Fitting a Nanobody to a Helical Face of FliT

A protein surface that mixes hydrocarbon with polar and charged groups poses a problem of matching: a binder must cover the oily parts without stripping water from polar groups it cannot partner. The largely helical site considered here, on the flagellar protein FliT from Nitrincola, was such a surface. All structures and binding effects below were computed rather than measured, and the predictions could be mistaken.

Target sequence: MKNLMQLTHELGQLTSAAVKCCEDEDWQSLELYQEQRAVVLQALKEQLEQAPLVERDTAEAFREVIEATRLADQRIEAEVRAKRQQLMEEHSELQKTDKARRAYTRFD

Starting nanobody: QVQLQESGGGLVQAGGSLRLTCALSERSSDIKFMGWFRQPPGKEREFVASLVWRNGSAHYTDSVKGRFTISRDNAENTLYLQMNSLKTEDTAVYYCAALLIDRRRGPLIYMYWGQGTQVTVSS

This is the structural model for those sequences.
Amino acid sequence: MKNLMQLTHELGQLTSAAVKCCEDEDWQSLELYQEQRAVVLQALKEQLEQAPLVERDTAEAFREVIEATRLADQRIEAEVRAKRQQLMEEHSELQKTDKARRAYTRFD
Amino acid sequence: QVQLQESGGGLVQAGGSLRLTCALSERSSDIKFMGWFRQPPGKEREFVASLVWRNGSAHYTDSVKGRFTISRDNAENTLYLQMNSLKTEDTAVYYCAALLIDRRRGPLIYMYWGQGTQVTVSS
Repeated sequence: MKNLMQLTHELGQLTSAAVKCCEDEDWQSLELYQEQRAVVLQALKEQLEQAPLVERDTAEAFREVIEATRLADQRIEAEVRAKRQQLMEEHSELQKTDKARRAYTRFD
Repeated sequence: QVQLQESGGGLVQAGGSLRLTCALSERSSDIKFMGWFRQPPGKEREFVASLVWRNGSAHYTDSVKGRFTISRDNAENTLYLQMNSLKTEDTAVYYCAALLIDRRRGPLIYMYWGQGTQVTVSS
């Protein structure tokens, strides 16, 4: 089974890749990374719950990764929402143009 | 940004020892974890060992426990992997990795990898 450190490095790698996908507008790859990240994050949280770390600096390092992951998720969600809104606005403009074209050409 | 350079690989007989070194290009307070991964021939990259950078708390995959020791020299910005009692199955390209959190420009997690150093263990 993967240990706590292995899960942490996987989470970091996947999170860095997901943020890069947002920057590159690679939404297909982003979806795959988000699925993998959710599995890894859940496994990490479960291990920390089952075997809480006692040493303060060690525990803080893992908490920082989890918090950074949460903040990255907020950024990713904001980027996806912005892109979705942009596409919806472009679709609406295309429909308006098509309606205007039909109005002008009704007596072909 | 942070660059990682591995060294110390080579050819060694089974039962021998090697010490891998990973030099960081610059000091960074953003580093949270550093570790070693390896990619055996024809296989995916796999975890070997890592440590919490701040205090050196180390963790190992089961197959290397008792044989490998990960350590750091914070003053020289260097990560080490002491590999003892080497086995042919330890043959792989070994990669250094760093996990950083940069909060100054947003909640960014960075994973940096070195170029790799070949370790070949002959029987």

Residues are numbered sequentially along each chain, not by an antibody convention. In the starting model, the binder's F33 lay against target M5, T8, A61, F62 and V65. Its CDR2 loop reached target H9 and the region around T58, while CDR3 covered the surface near G12 and A68. Each round made one replacement in the running best, which was initially this design.

Round 1 made the CDR2 replacement L51I, and the variant's predicted binding underperformed the running best. Leucine had only grazed target M5, and isoleucine made no lasting contact. So small a change at the interface did not explain the result, and leucine was kept.

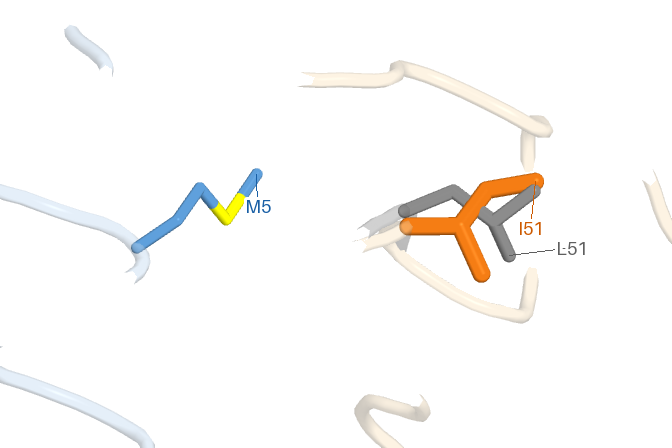
L51I near target M5, with the old side chain in gray, the new one in orange and target residues in blue. These views use one predicted model apiece and draw its polar contacts as dashes; only those that persist from model to model count as bonds in the text.

Round 2 tried K32I in CDR1, a variant expected to bind about as well as the running best. Lysine's salt bridge to target E64 gave way to nonpolar contact with A61. Elsewhere, contacts shifted, including a new hydrogen bond from binder S57 to target T58. Either the salt bridge was worth little or the gains offset it. Lysine stayed.

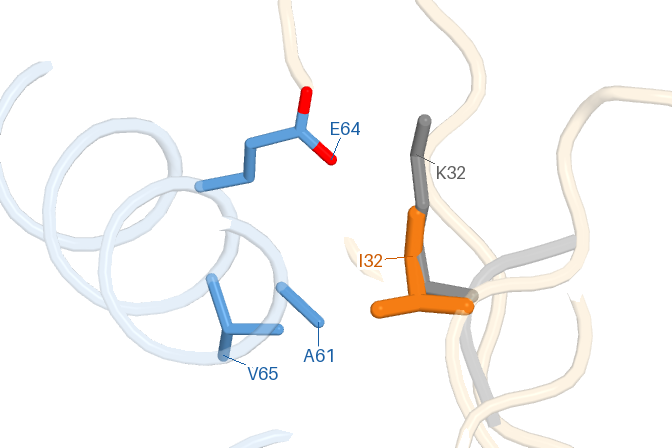
K32I with target A61, E64 and V65.

Round 3 checked L108E, in CDR3, and in silico it looked like an upgrade. Leucine had merely brushed target R75. Glutamate formed a salt bridge with that arginine and also lay against A68, L71 and A72. Its carboxylate probably answered the positive charge while its methylene groups covered the nonpolar surface nearby. Although binder R54 lost its salt bridge to target D57, the variant became the running best.

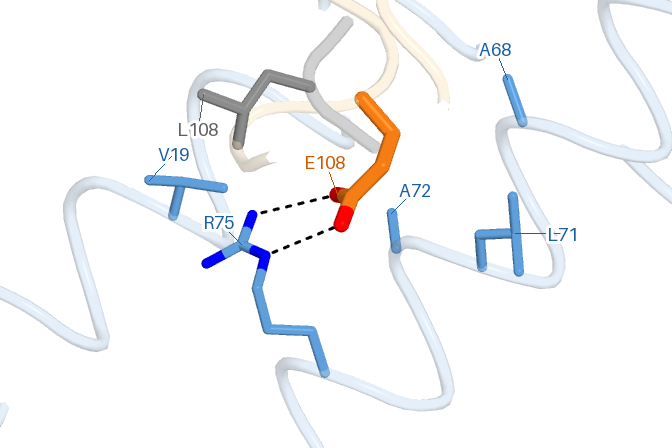
L108E with target A68, L71, A72 and R75.

Round 4 returned to L51I, now alongside E108, and modelled binding fell far short of the running best. Isoleucine again lacked a stable contact, but this time binder F47 and S50 lost hold of target M5, and S50 lost its hydrogen bond to H9. Branching close to the backbone may have disturbed the neighboring residues. Leucine was retained.

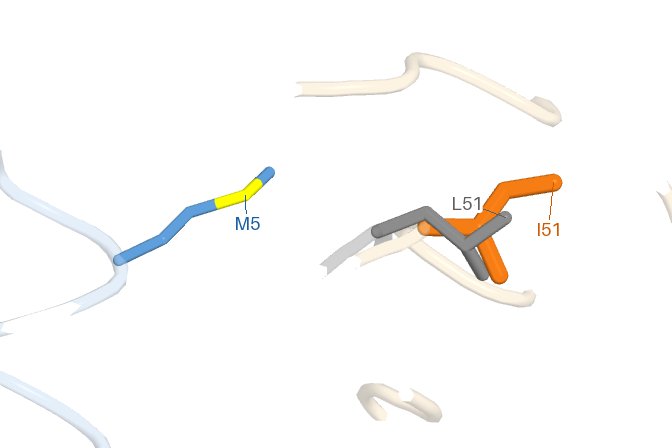
L51I in the E108 background, near target M5.

Round 5 introduced M111E in CDR3, and this variant was predicted to bind more tightly than the running best. Methionine had rested on target H9, G12 and Q13. Glutamate gave up G12 but added hydrogen bonds to H9 and Q13, while the backbone bond to S16 survived. A carboxylate can accept hydrogen bonds from both histidine and glutamine, which plausibly helped. E111 was carried forward.

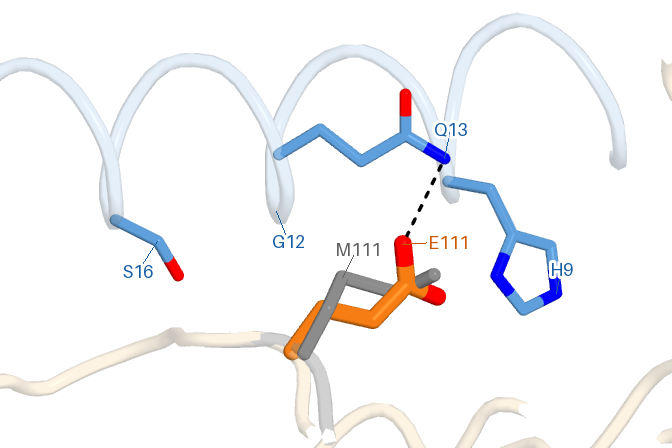
M111E with target H9, G12, Q13 and S16.

Round 6 examined S50W in CDR2, which the calculation showed as a downgrade. Serine had touched target M5 and H9 and hydrogen-bonded to the histidine. Tryptophan kept only the M5 contact. The large ring apparently could not substitute for a small, well-placed hydroxyl, and serine remained.

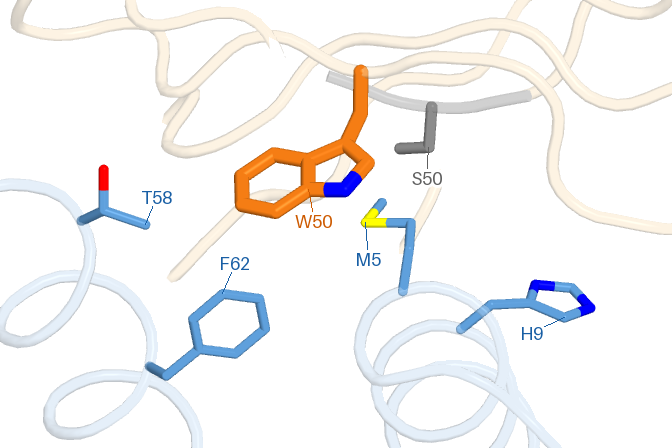
S50W with target M5, H9, T58 and F62.

Round 7 made E111R, whose predicted binding trailed the running best by a wide margin. Arginine still hydrogen-bonded to target Q13 and to the backbone of H9, but the bond to S16 was lost, and binder E108 drew away from target A68 and L71. The longer, positively charged side chain may have fitted only by shifting the loop. Glutamate was kept.

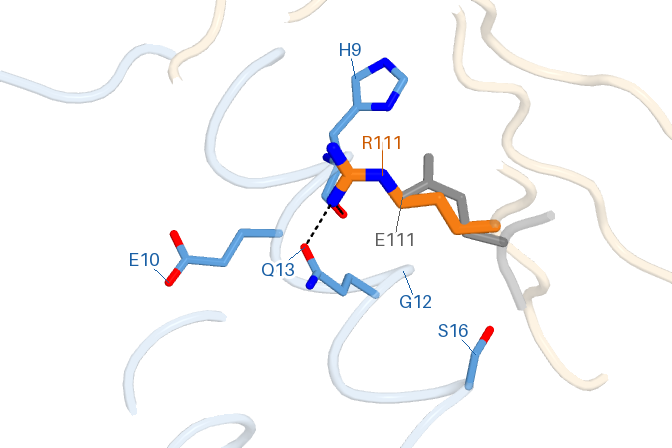
E111R with target H9, E10, G12, Q13 and S16.

Round 8 tested R104W in CDR3, and the variant was expected to match the running best. Neither residue held a contact with the target, so even this drastic change of chemistry probably had little to act on. Arginine stayed.

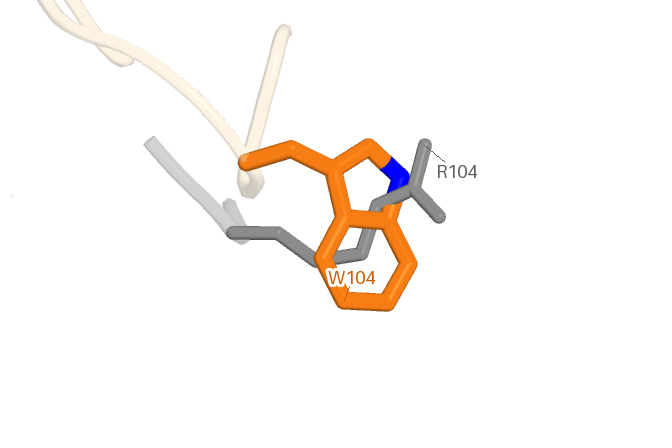
R104W, with no target residue close enough to be drawn.

Round 9 put V52P into CDR2, and in silico it looked like a step backward. Valine had lain against target A61, whereas proline met M5 and T58. Binder S57 gained hydrogen bonds to target E55, but N55 lost its bond to T58, and E108 lost contact with A68 and L71. Proline restricts the backbone and may have reshaped the loop unfavorably. Valine was retained.

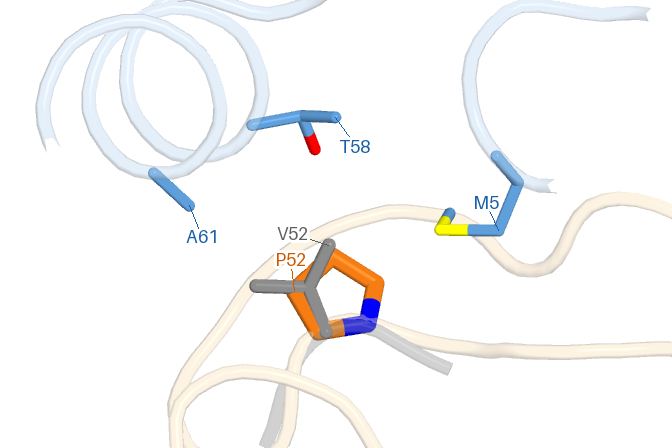
V52P with target M5, T58 and A61.

Round 10 tried S50F, and computed binding was weaker than that of the running best. Phenylalanine reached target M5 and F62 but, like tryptophan, abandoned H9. Binder F33 also lost target T8, and binder H59 lost M5. Both aromatic variants suggested that this position needed smallness, a hydroxyl, or both, and serine remained.

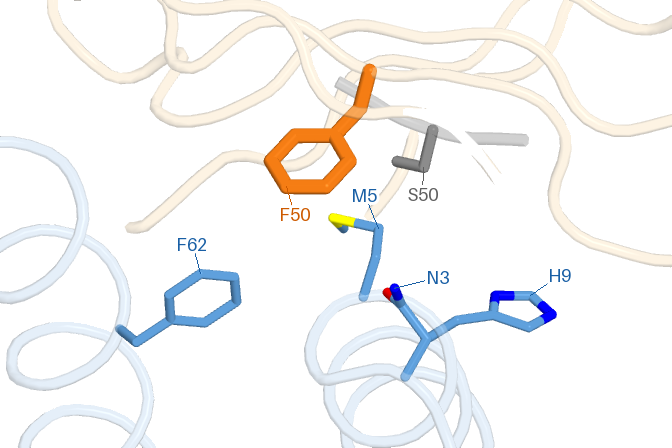
S50F with target N3, M5, H9 and F62.

Round 11 made Y110E in CDR3, a variant predicted to bind much less tightly than the running best. Tyrosine had only skimmed target G12 and S16, yet with glutamate the complex could not be modelled reliably. Those slight contacts did not account for the loss; the ring may have supported the loop itself. Tyrosine stayed.

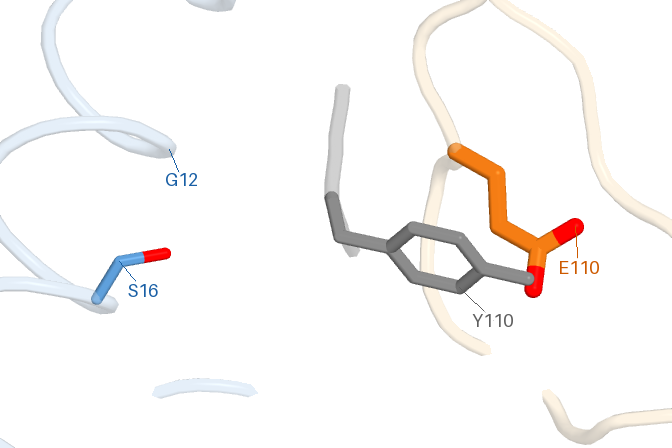
Y110E near target G12 and S16.

Round 12 checked H59M in CDR2, and the model showed an improvement. Histidine had touched only target M5, while methionine reached N3, L4, M5 and F62. A flexible, nonpolar chain probably suited this mostly oily patch better than a rigid, polar ring. The variant became the running best.

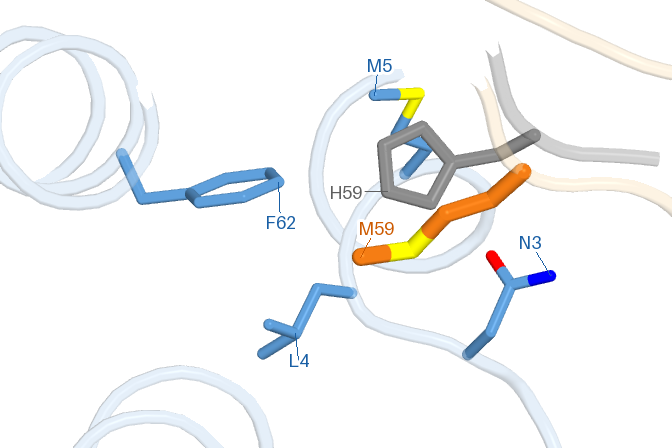
H59M with target N3, L4, M5 and F62.

Round 13 introduced R103V in CDR3, and predicted binding paralleled the running best. Both side chains rested on target L71, with small gains and losses elsewhere. The contact seemed to need only some hydrocarbon, which either residue could supply. Arginine was kept.

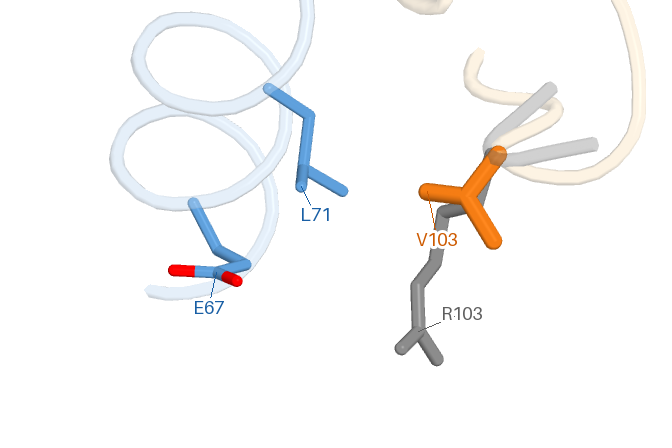
R103V with target E67 and L71.

Round 14 tried M59V, which was expected to bind less tightly than the running best. Valine retained target N3 and M5 but missed L4 and F62, and the backbone hydrogen bond from binder Y60 to target N3 disappeared. Nonpolar character alone was apparently insufficient without methionine's reach, so M59 remained.

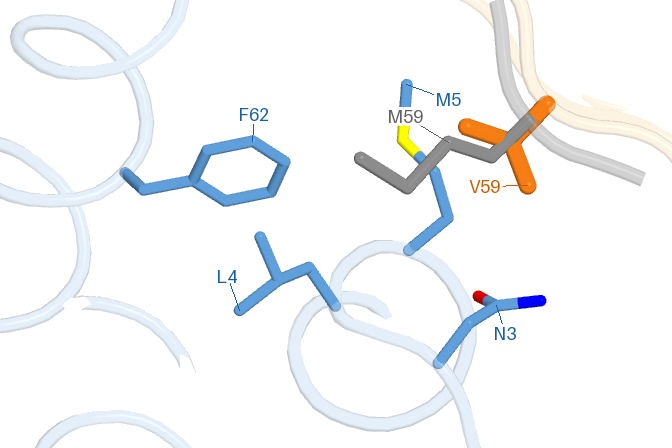
M59V with target N3, L4, M5 and F62.

Round 15 restored methionine with E111M, and in silico it looked like a wash. The hydrogen bonds to target H9, Q13 and S16 vanished, contact with G12 returned, and binder K32 regained its salt bridge to target E64. This tempered the lesson of round 5: glutamate's advantage was either modest or dependent on the rest of the binder, which now included M59. E111 stayed.

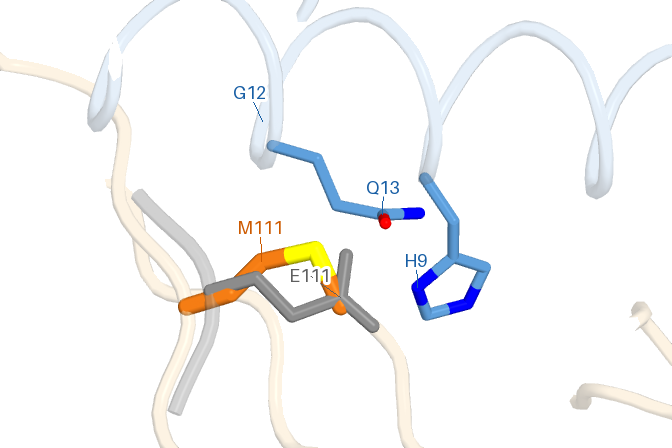
E111M with target H9, G12 and Q13.

Round 16 made K32R, and modelled binding was level with the running best. Lysine had scarcely reached target E64 in this design, whereas arginine lay against it and formed a salt bridge. Binder I109 and E111 each lost a contact. As with isoleucine, the choice at position 32 seemed to matter little, and lysine was kept.

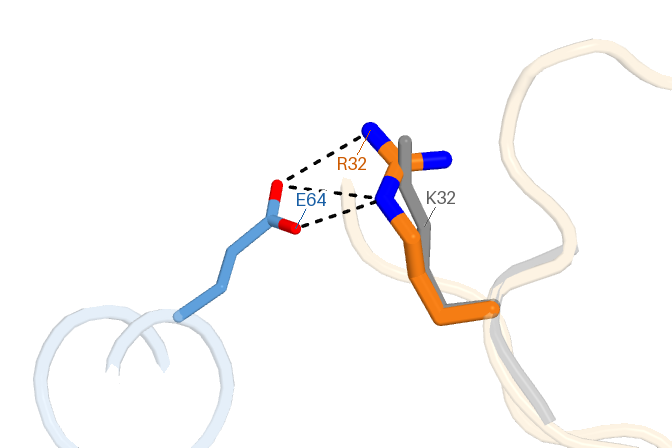
K32R with target E64.

The best design overall was that of round 12, combining H59M, L108E and M111E. It was predicted to bind far better than the starting nanobody, and its interface was modelled with confidence.

Final nanobody: QVQLQESGGGLVQAGGSLRLTCALSERSSDIKFMGWFRQPPGKEREFVASLVWRNGSAMYTDSVKGRFTISRDNAENTLYLQMNSLKTEDTAVYYCAALLIDRRRGPEIYEYWGQGTQVTVSS

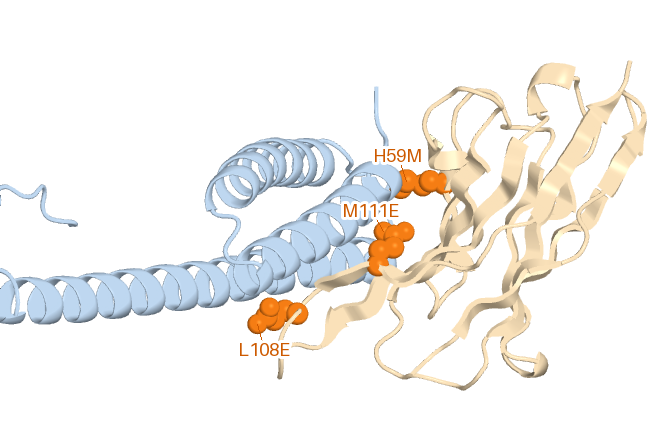
The final complex, with the target in pale blue, the binder in pale orange and the side chains that differ from the start as orange spheres.

The predictions favored a binder that covered this target's nonpolar surface and met its polar groups at a few specific points. Binder F33, F47, I101 and I109 supplied much of the modelled packing, although none was varied. Position 59 did best with a long, flexible, nonpolar chain reaching target L4 and F62, and position 108 with an acid facing target R75. Beside target H9, position 50 favored a small hydrogen-bonding residue, while position 111 accepted glutamate or methionine. Positions 32, 103 and 104 tolerated the replacements tried. The predictions argued against aromatic rings at 50, isoleucine at 51, proline at 52, shortening 59 to valine, glutamate in place of Y110 and arginine at 111.